Side-chain changes in a minibinder for 8-oxo-dGTP diphosphatase

This site on 8-oxo-dGTP diphosphatase posed a mixed chemical problem: a binder had to cover aromatic and aliphatic side chains while accommodating nearby polar and charged groups, which are costly to remove from water.

Target sequence: MNSPFADPTFEDTIRAAAETDGVERFVVAAVITDGDRMLFLRRPAGEFMAGLWELPSGKVERGERIEQALLREVDEETGLRIDAVEKYLGHFDYTSGSGALTRQLTFEVTVTRTGPVTLTEHDAHEWAGPDEIPAVSDAVRELVTR

Starting minibinder, 69 residues: MIVIDKDGNRFEVDEEKKTLKFNGVPAPDVRPDGDDKLYALLEDLKLYLVDIRTKTAKEVLFSPQAFRN

In silico complex, binder last:
């Protein structure tokens, strides 16, 4: 009932803060939950960071609303459909390969069904409880253990 | 080239090959970014950015999304 997007000023507040901070791009990421379990995806072999586990995530496109991007990326990367956006978990900033200051916005979400998971950019998935979190970056680990 | 970060970690960089050793051990997962930067993901899953131009190294936050191909 308390989706961050139920507040009509939420996205504008995020974008105003980002503009003040010099942020040039947004990435959205989803902590997809099923009870106490969360969905993680594994990066495929042959890439930098192969085998690292990560959250479903992707760039917010020009003209795209933040919520639209979140719904789209979860669908594209997992085949799952978001049922509810439960919580905004916060952000962190990094410089992308293009040099653009980028802000990842991370949300806790539920889905209409937990399977099947259909992967497009990853080679494995895992529903993991808090004591079974796979090999993720420190930033992701901090976000999912709050 | 040798770069020491604020925590005393030693980065031995081969600028021609774009490879490095972290505290004497070859880093297996290194990605150049242009002529001046190397990203290295180390065994503790921390990402370091080594800047050849400024001769600095630091741990950086990242989203793996930034490195997808």
């Amino acid at each position: 009932m308390n989706s961050p997007f139920a507040d009509p000023t939420f996205e504008d507040t995020i974008r105003a803060a980002a503009e003040t901070d010099g942020v040039e791009r947004f990435v959205v990421a989803a902590v997809i939950t099923d009870g106490d379990r969360m969905l993680f995806l594994r990066r495929p072999a042959g890439e930098f960071m192969a085998g690292l586990w990560e959250l479903p995530s992707g760039k917010v496109e020009r003209g795209e609303r933040i919520e639209q991007a979140l719904l789209r990326e979860v669908d594209e990367e997992t085949g799952l459909r978001i049922d509810a956006v439960e919580k905004y978990l916060g952000h962190f900033d990094y410089t992308s390969g293009s040099g653009a200051l980028t802000r990842q916005l991370t949300f806790e979400v539920t889905v209409t069904r937990t399977g099947p998971v259909t992967l497009t950019e990853h080679d494995a998935h895992e529903w993991a409880g808090p004591d079974e979190i796979p090999a993720v970056s420190d930033a992701v680990r901090e976000l999912v253990t709050r | 080239m040798i770069v020491i970060d604020k925590d005393g970690n030693r980065f031995e960089v081969d600028e021609e090959k774009k490879t490095l050793k972290f505290n004497g051990v070859p880093a297996p997962d290194v990605r150049p970014d242009g002529d001046d930067k190397l990203y290295a993901l180390l065994e503790d899953l921390k990402l370091y950015l080594v800047d050849i131009r400024t001769k600095t190294a630091k741990e950086v936050l990242f989203s793996p999304q930034a490195f997808r191909n």

All structures and binding outcomes were computed, and none was tested experimentally. Initially, the binder's strands lay against target Phe48, Met49 and Leu52, while its C-terminal loop reached target Tyr94, Gln104 and the acidic Glu54, Glu77 and Glu121. Each step was compared with the parent sequence, meaning the best design up to that point.

1. R31K/K55E moved predicted binding upward. On the binder's fourth strand, Lys31 rested against target Phe48 as arginine had, both offering an aliphatic stem and a positive tip. Binder position 55 had no persistent target contact before or after, so the contacts did not explain the gain. Both substitutions entered the parent sequence.

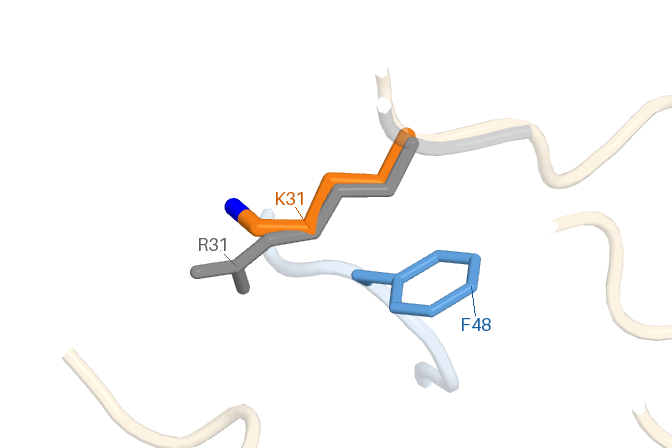
R31K beside target Phe48, with the old side chain in gray, the new in orange and the target in blue. Each close-up shows one of several predicted models, with close polar atoms joined by dashes; the text counts only contacts that most of the models share.

2. Our model estimated that Q65D diminished binding. In the binder's loop, Gln65 had lain against target Gly58 and Lys59, whereas aspartate met Val27 and Lys59. Binder Leu45 and Pro64 lost contact with target Leu52, and binder Arg68 lost its salt bridge to target Glu77. A negative charge near the target's acidic cluster may have displaced the loop. The substitution was dropped.

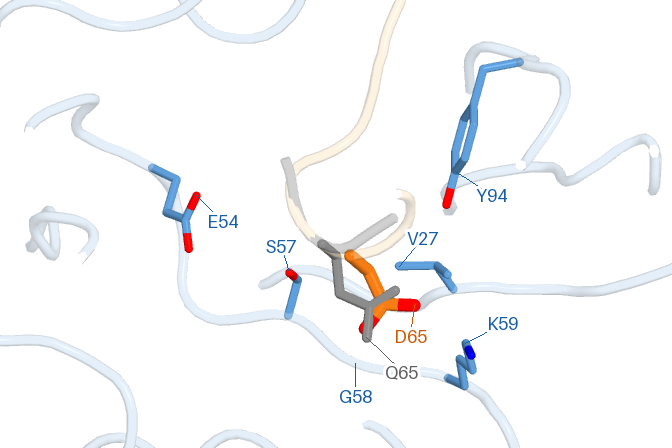
Q65D with target Val27, Glu54, Gly58 and Lys59.

3. Under D29L/L61H/F62Q/S63G, predicted affinity fell sharply. The variant could not be placed reliably and was discarded. In the parent sequence, Asp29 had hydrogen-bonded to the backbone of target Met49, and Ser63 to target Gln104. Binder Phe62 had covered target Met49, Leu52 and Ser137, while binder Leu61 grazed the surface. Losing an aromatic ring and hydrogen-bonding groups together was plausibly costly.

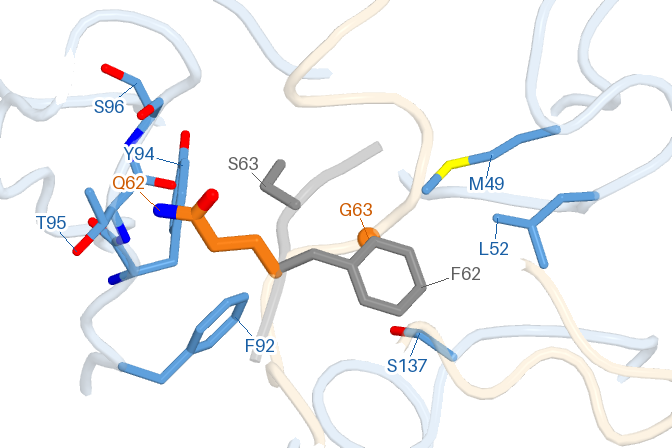
F62Q/S63G laid onto the parent's pose, near target Met49, Leu52, Tyr94 and Ser137.

4. For F62E/S63H, the direction of predicted binding was steeply downward. No dependable complex emerged. Glutamate put a charge where binder Phe62 had met nonpolar target side chains, and histidine may have fitted poorly where binder Ser63 had met target Tyr94 and Gln104. The effects could not be separated, and neither substitution was kept.

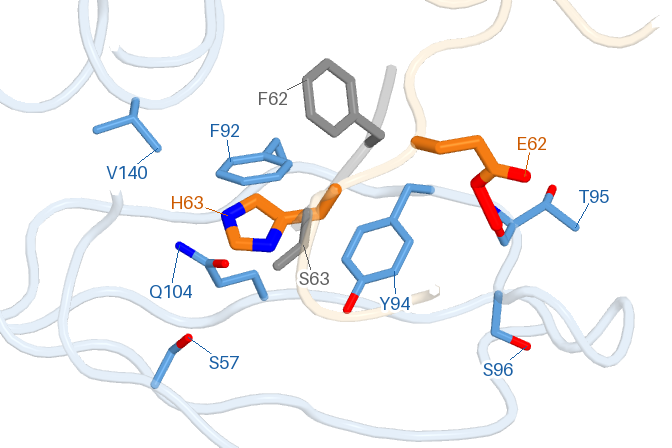
F62E/S63H with target Phe92, Tyr94 and Gln104.

5. The model estimated that K46M/A66M greatly weakened binding. Binder Lys46, on the sixth strand, had formed a salt bridge with target Asp138, which neutral methionine could not replace. Binder Ala66 had tucked against target Tyr94, possibly with little room for a longer side chain. The variant's placement was uncertain, leaving both explanations tentative, and the parent sequence stood.

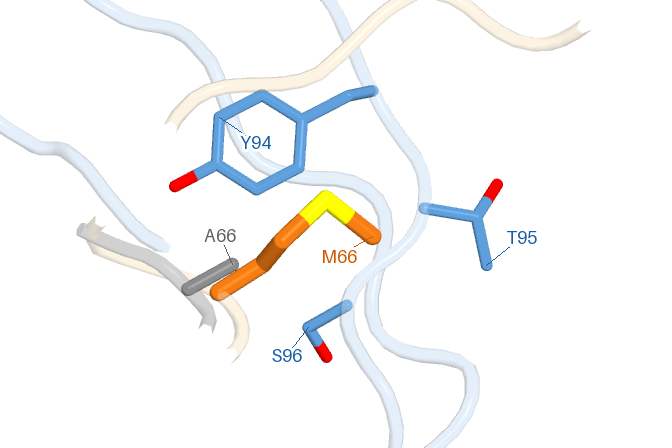
A66M near target Tyr94, Thr95 and Ser96.

6. Under D29V/K31I/L61Y/P64H, expected affinity dropped a long way. Binder Asp29 and Lys31 had both touched target Phe48. Binder Pro64 had nestled against target Arg43, Leu52 and Glu54, its backbone hydrogen-bonded to that arginine. Removing proline may have loosened the loop, but with four changes and no trustworthy bound arrangement, the cause stayed open. None was retained.

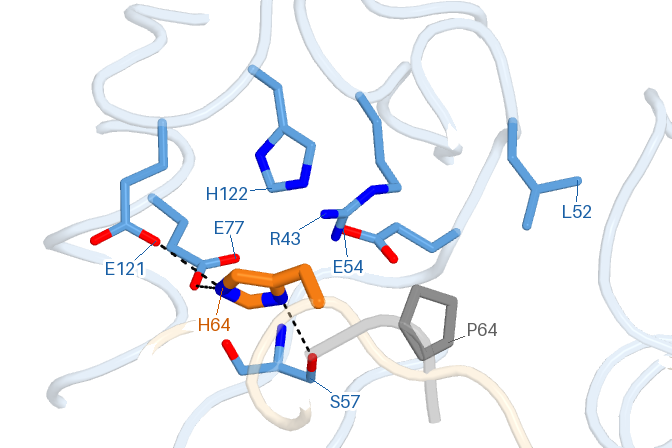
P64H among target Arg43, Leu52, Glu54 and Glu121.

7. L38Y/F62E/S63N/A66G sent computed binding far downward. The model found no convincing placement, and the set was discarded. Binder Leu38 had made no lasting target contact, but the loop substitutions removed the ring beside target Met49 and Leu52 and altered both binder residues resting on target Tyr94. Lost nonpolar packing was a possible cause, although no substitution was isolated.

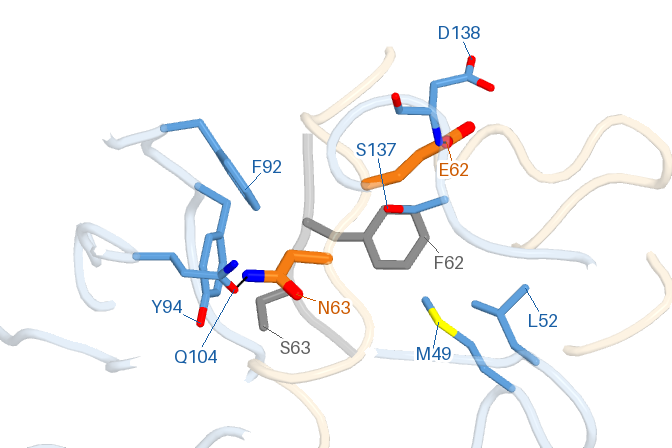
F62E/S63N with target Met49, Leu52, Tyr94 and Gln104.

8. Our model estimated that D29M/L41S severely diminished binding. Leu41, on the binder's fifth strand, had contacted target Phe48 and Met49, and serine offered much less nonpolar surface. Methionine at binder position 29 could not reproduce aspartate's hydrogen bond to the target backbone. Either loss could have mattered, but the complex was too uncertain to tell. Both substitutions were rejected.

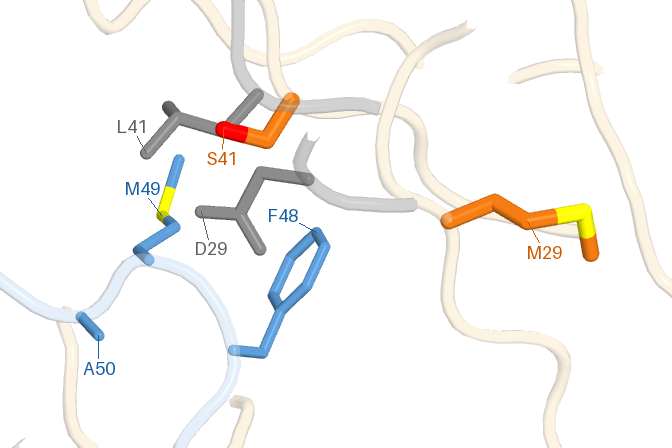
D29M/L41S beside target Phe48, Met49 and Ala50.

9. Under D44S/S63N, predicted affinity went up. Binder Asn63 preserved serine's contact with target Tyr94 and hydrogen bond to Gln104, and added a hydrogen bond to target Ser57. Binder position 44 remained without a stable contact, so the longer amide's reach was a plausible, though unisolated, explanation. The loop also resettled: binder Pro64 and Arg68 gained packing against target Met49 and Glu121, respectively. Binder Gln65 and Ala66 eased off target Gly58 and Tyr94, and binder Phe67 lost its backbone hydrogen bond to target Arg43. Both substitutions were carried forward.

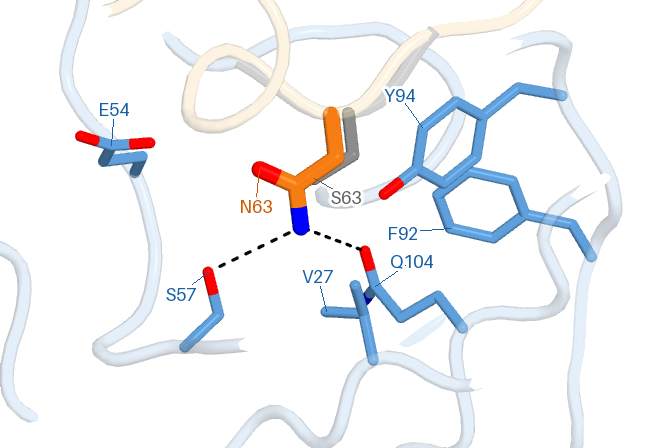
S63N with target Ser57, Tyr94 and Gln104.

10. For L45Y/E59Y/Q65E/A66K, modelled binding moved sharply downward. No reliable geometry was obtained, and the parent sequence stayed. Removing binder Glu59 might have eased repulsion from target Asp138. However, the set also enlarged binder Leu45, which had fitted against target Leu52 and Ala135, and charged two lightly contacting loop positions, with binder Glu65 near the target's glutamates.

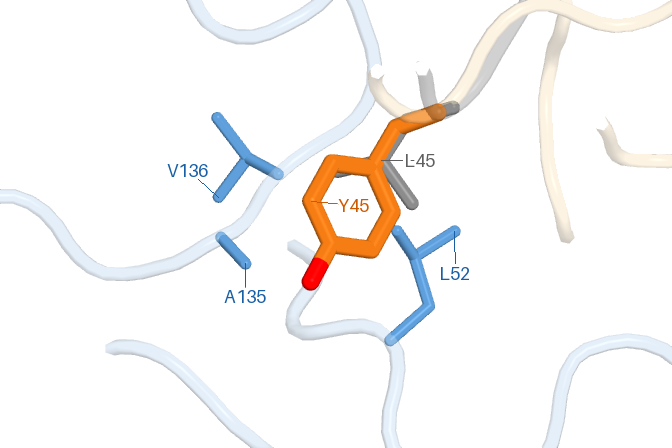
L45Y beside target Leu52, Ala135 and Val136.

11. The model estimated that L38Y/L41F greatly reduced binding. Both positions lay on the binder's fifth strand, where Leu41 had touched target Phe48 and Met49 and Leu38 had no regular partner. Phenylalanine preserved nonpolar character, and without a credible complex the contacts offered no explanation. The pair was set aside.

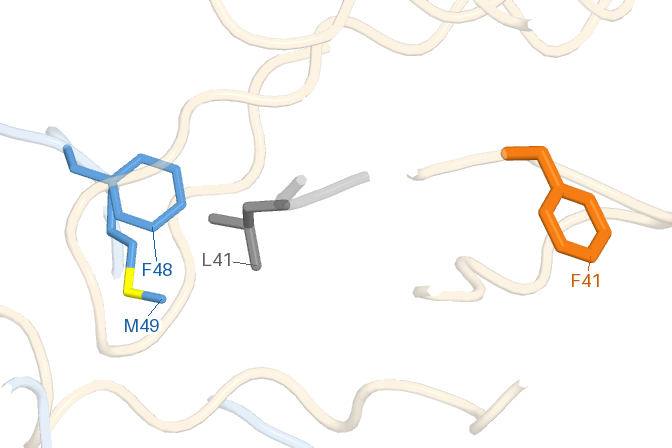
L41F laid onto the parent's pose, beside target Phe48 and Met49.

12. Under L41F/R53K, computed affinity fell steeply. The binder again could not be positioned with confidence. Its loop residue Arg53 had made no sustained target contact, and lysine conserved the charge. This step shared L41F with the previous one, but neither tested it alone. The parent sequence was unchanged.

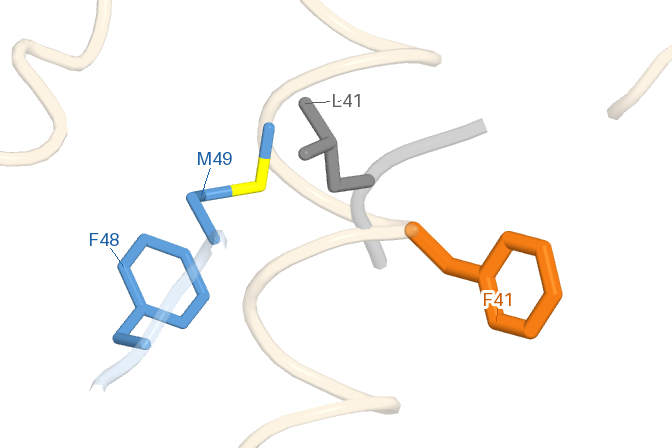
L41F with target Phe48 and Met49.

13. A40P/N63S shifted predicted binding far downward. The bound arrangement was unresolved. Reverting binder Asn63 removed the amide that had reached target Ser57, although serine had supported a complex earlier. Binder Ala40 had only brushed target Phe48, but proline lacks a backbone NH and may have disrupted the fifth strand. Neither substitution was adopted.

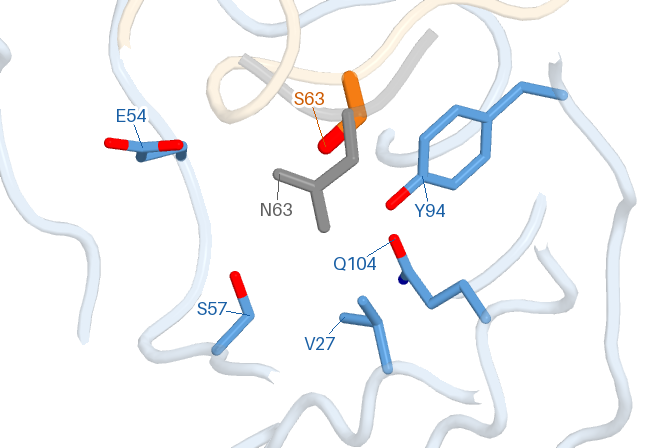
N63S laid onto the parent's pose, near target Ser57, Tyr94 and Gln104.

14. Our model estimated that E59K/N63H strongly diminished binding. Lysine at binder position 59 could in principle have complemented target Asp138, yet no well-defined complex appeared. Histidine may have been unable to reproduce binder Asn63's hydrogen bonds to target Ser57 and Gln104, though as in step 4 it was not tested alone. The pair was dropped.

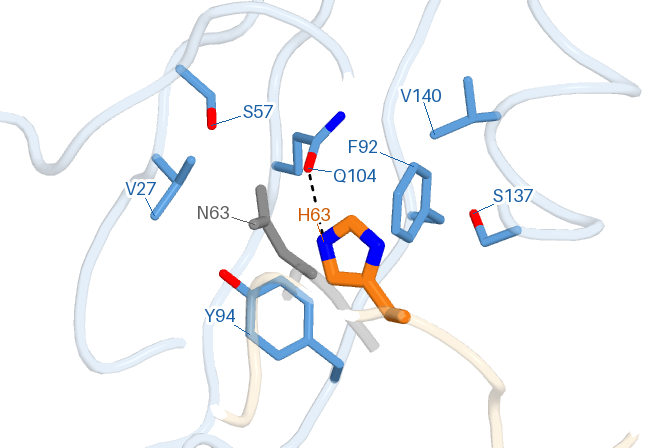
N63H among target Ser57, Phe92, Tyr94 and Gln104.

15. Under K37R/L38Y/L41F/R53K, expected affinity rose. Binder Phe41 kept leucine's contacts with target Phe48 and Met49 and also reached Leu52, while binder Leu47 lost contact with target Met49. The other substituted positions had no consistent target partners before or after. Broader nonpolar coverage may have helped, but the same ring had accompanied large predicted losses in steps 11 and 12. The contacts did not explain this dependence on context. All four substitutions joined the parent sequence.

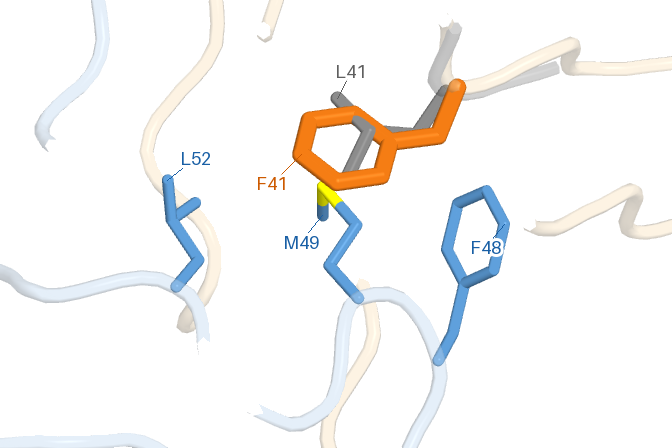
L41F with target Phe48, Met49 and Leu52.

16. For P28K, the direction of predicted binding was upward. Neither residue at this position on the binder's fourth strand held a target contact. Restoring a backbone NH might have steadied the strand carrying binder Asp29 and Lys31, but the contacts themselves gave no reason. The substitution was kept.

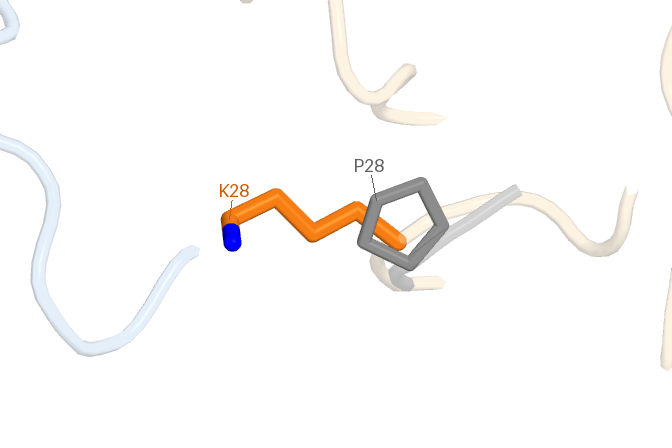
P28K, with no target residue close enough to be drawn.

The best design came from step 16 and carried P28K/R31K/K37R/L38Y/L41F/D44S/R53K/K55E/S63N. It was predicted to bind far better than the start, with a confidently modelled interface.

Final sequence: MIVIDKDGNRFEVDEEKKTLKFNGVPAKDVKPDGDDRYYAFLESLKLYLVDIKTETAKEVLFNPQAFRN

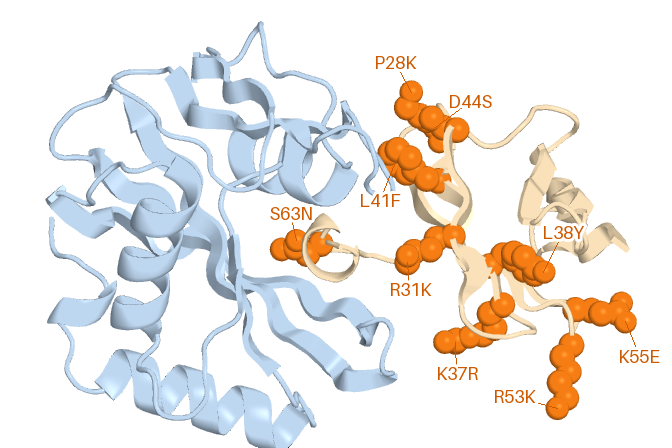
The final complex, with the target pale blue, the binder pale orange and side chains that differ from the start as orange spheres.

Overall, the predictions favored nonpolar coverage of the target's Phe48, Met49 and Leu52 patch by binder Tyr39, Leu45, Leu47, Phe62 and Phe67, with Phe41 favored only alongside its step 15 companions. The preferred polar contacts paired binder Asp29 with the target Met49 backbone, binder Lys46 with target Asp138, and a compact amide at binder position 63 with target Ser57 and Gln104. Binder Pro64 sat against target Arg43, and binder Arg68, never varied, supplied positive charge to target Glu54, Glu77 and Glu121.

The predictions disfavored aspartate at binder position 65. On the weaker evidence of combined substitutions, they also argued against polar replacements for binder Phe62, histidine at 63 or 64, nonpolar residues at 29, long side chains at 66 and proline at 40.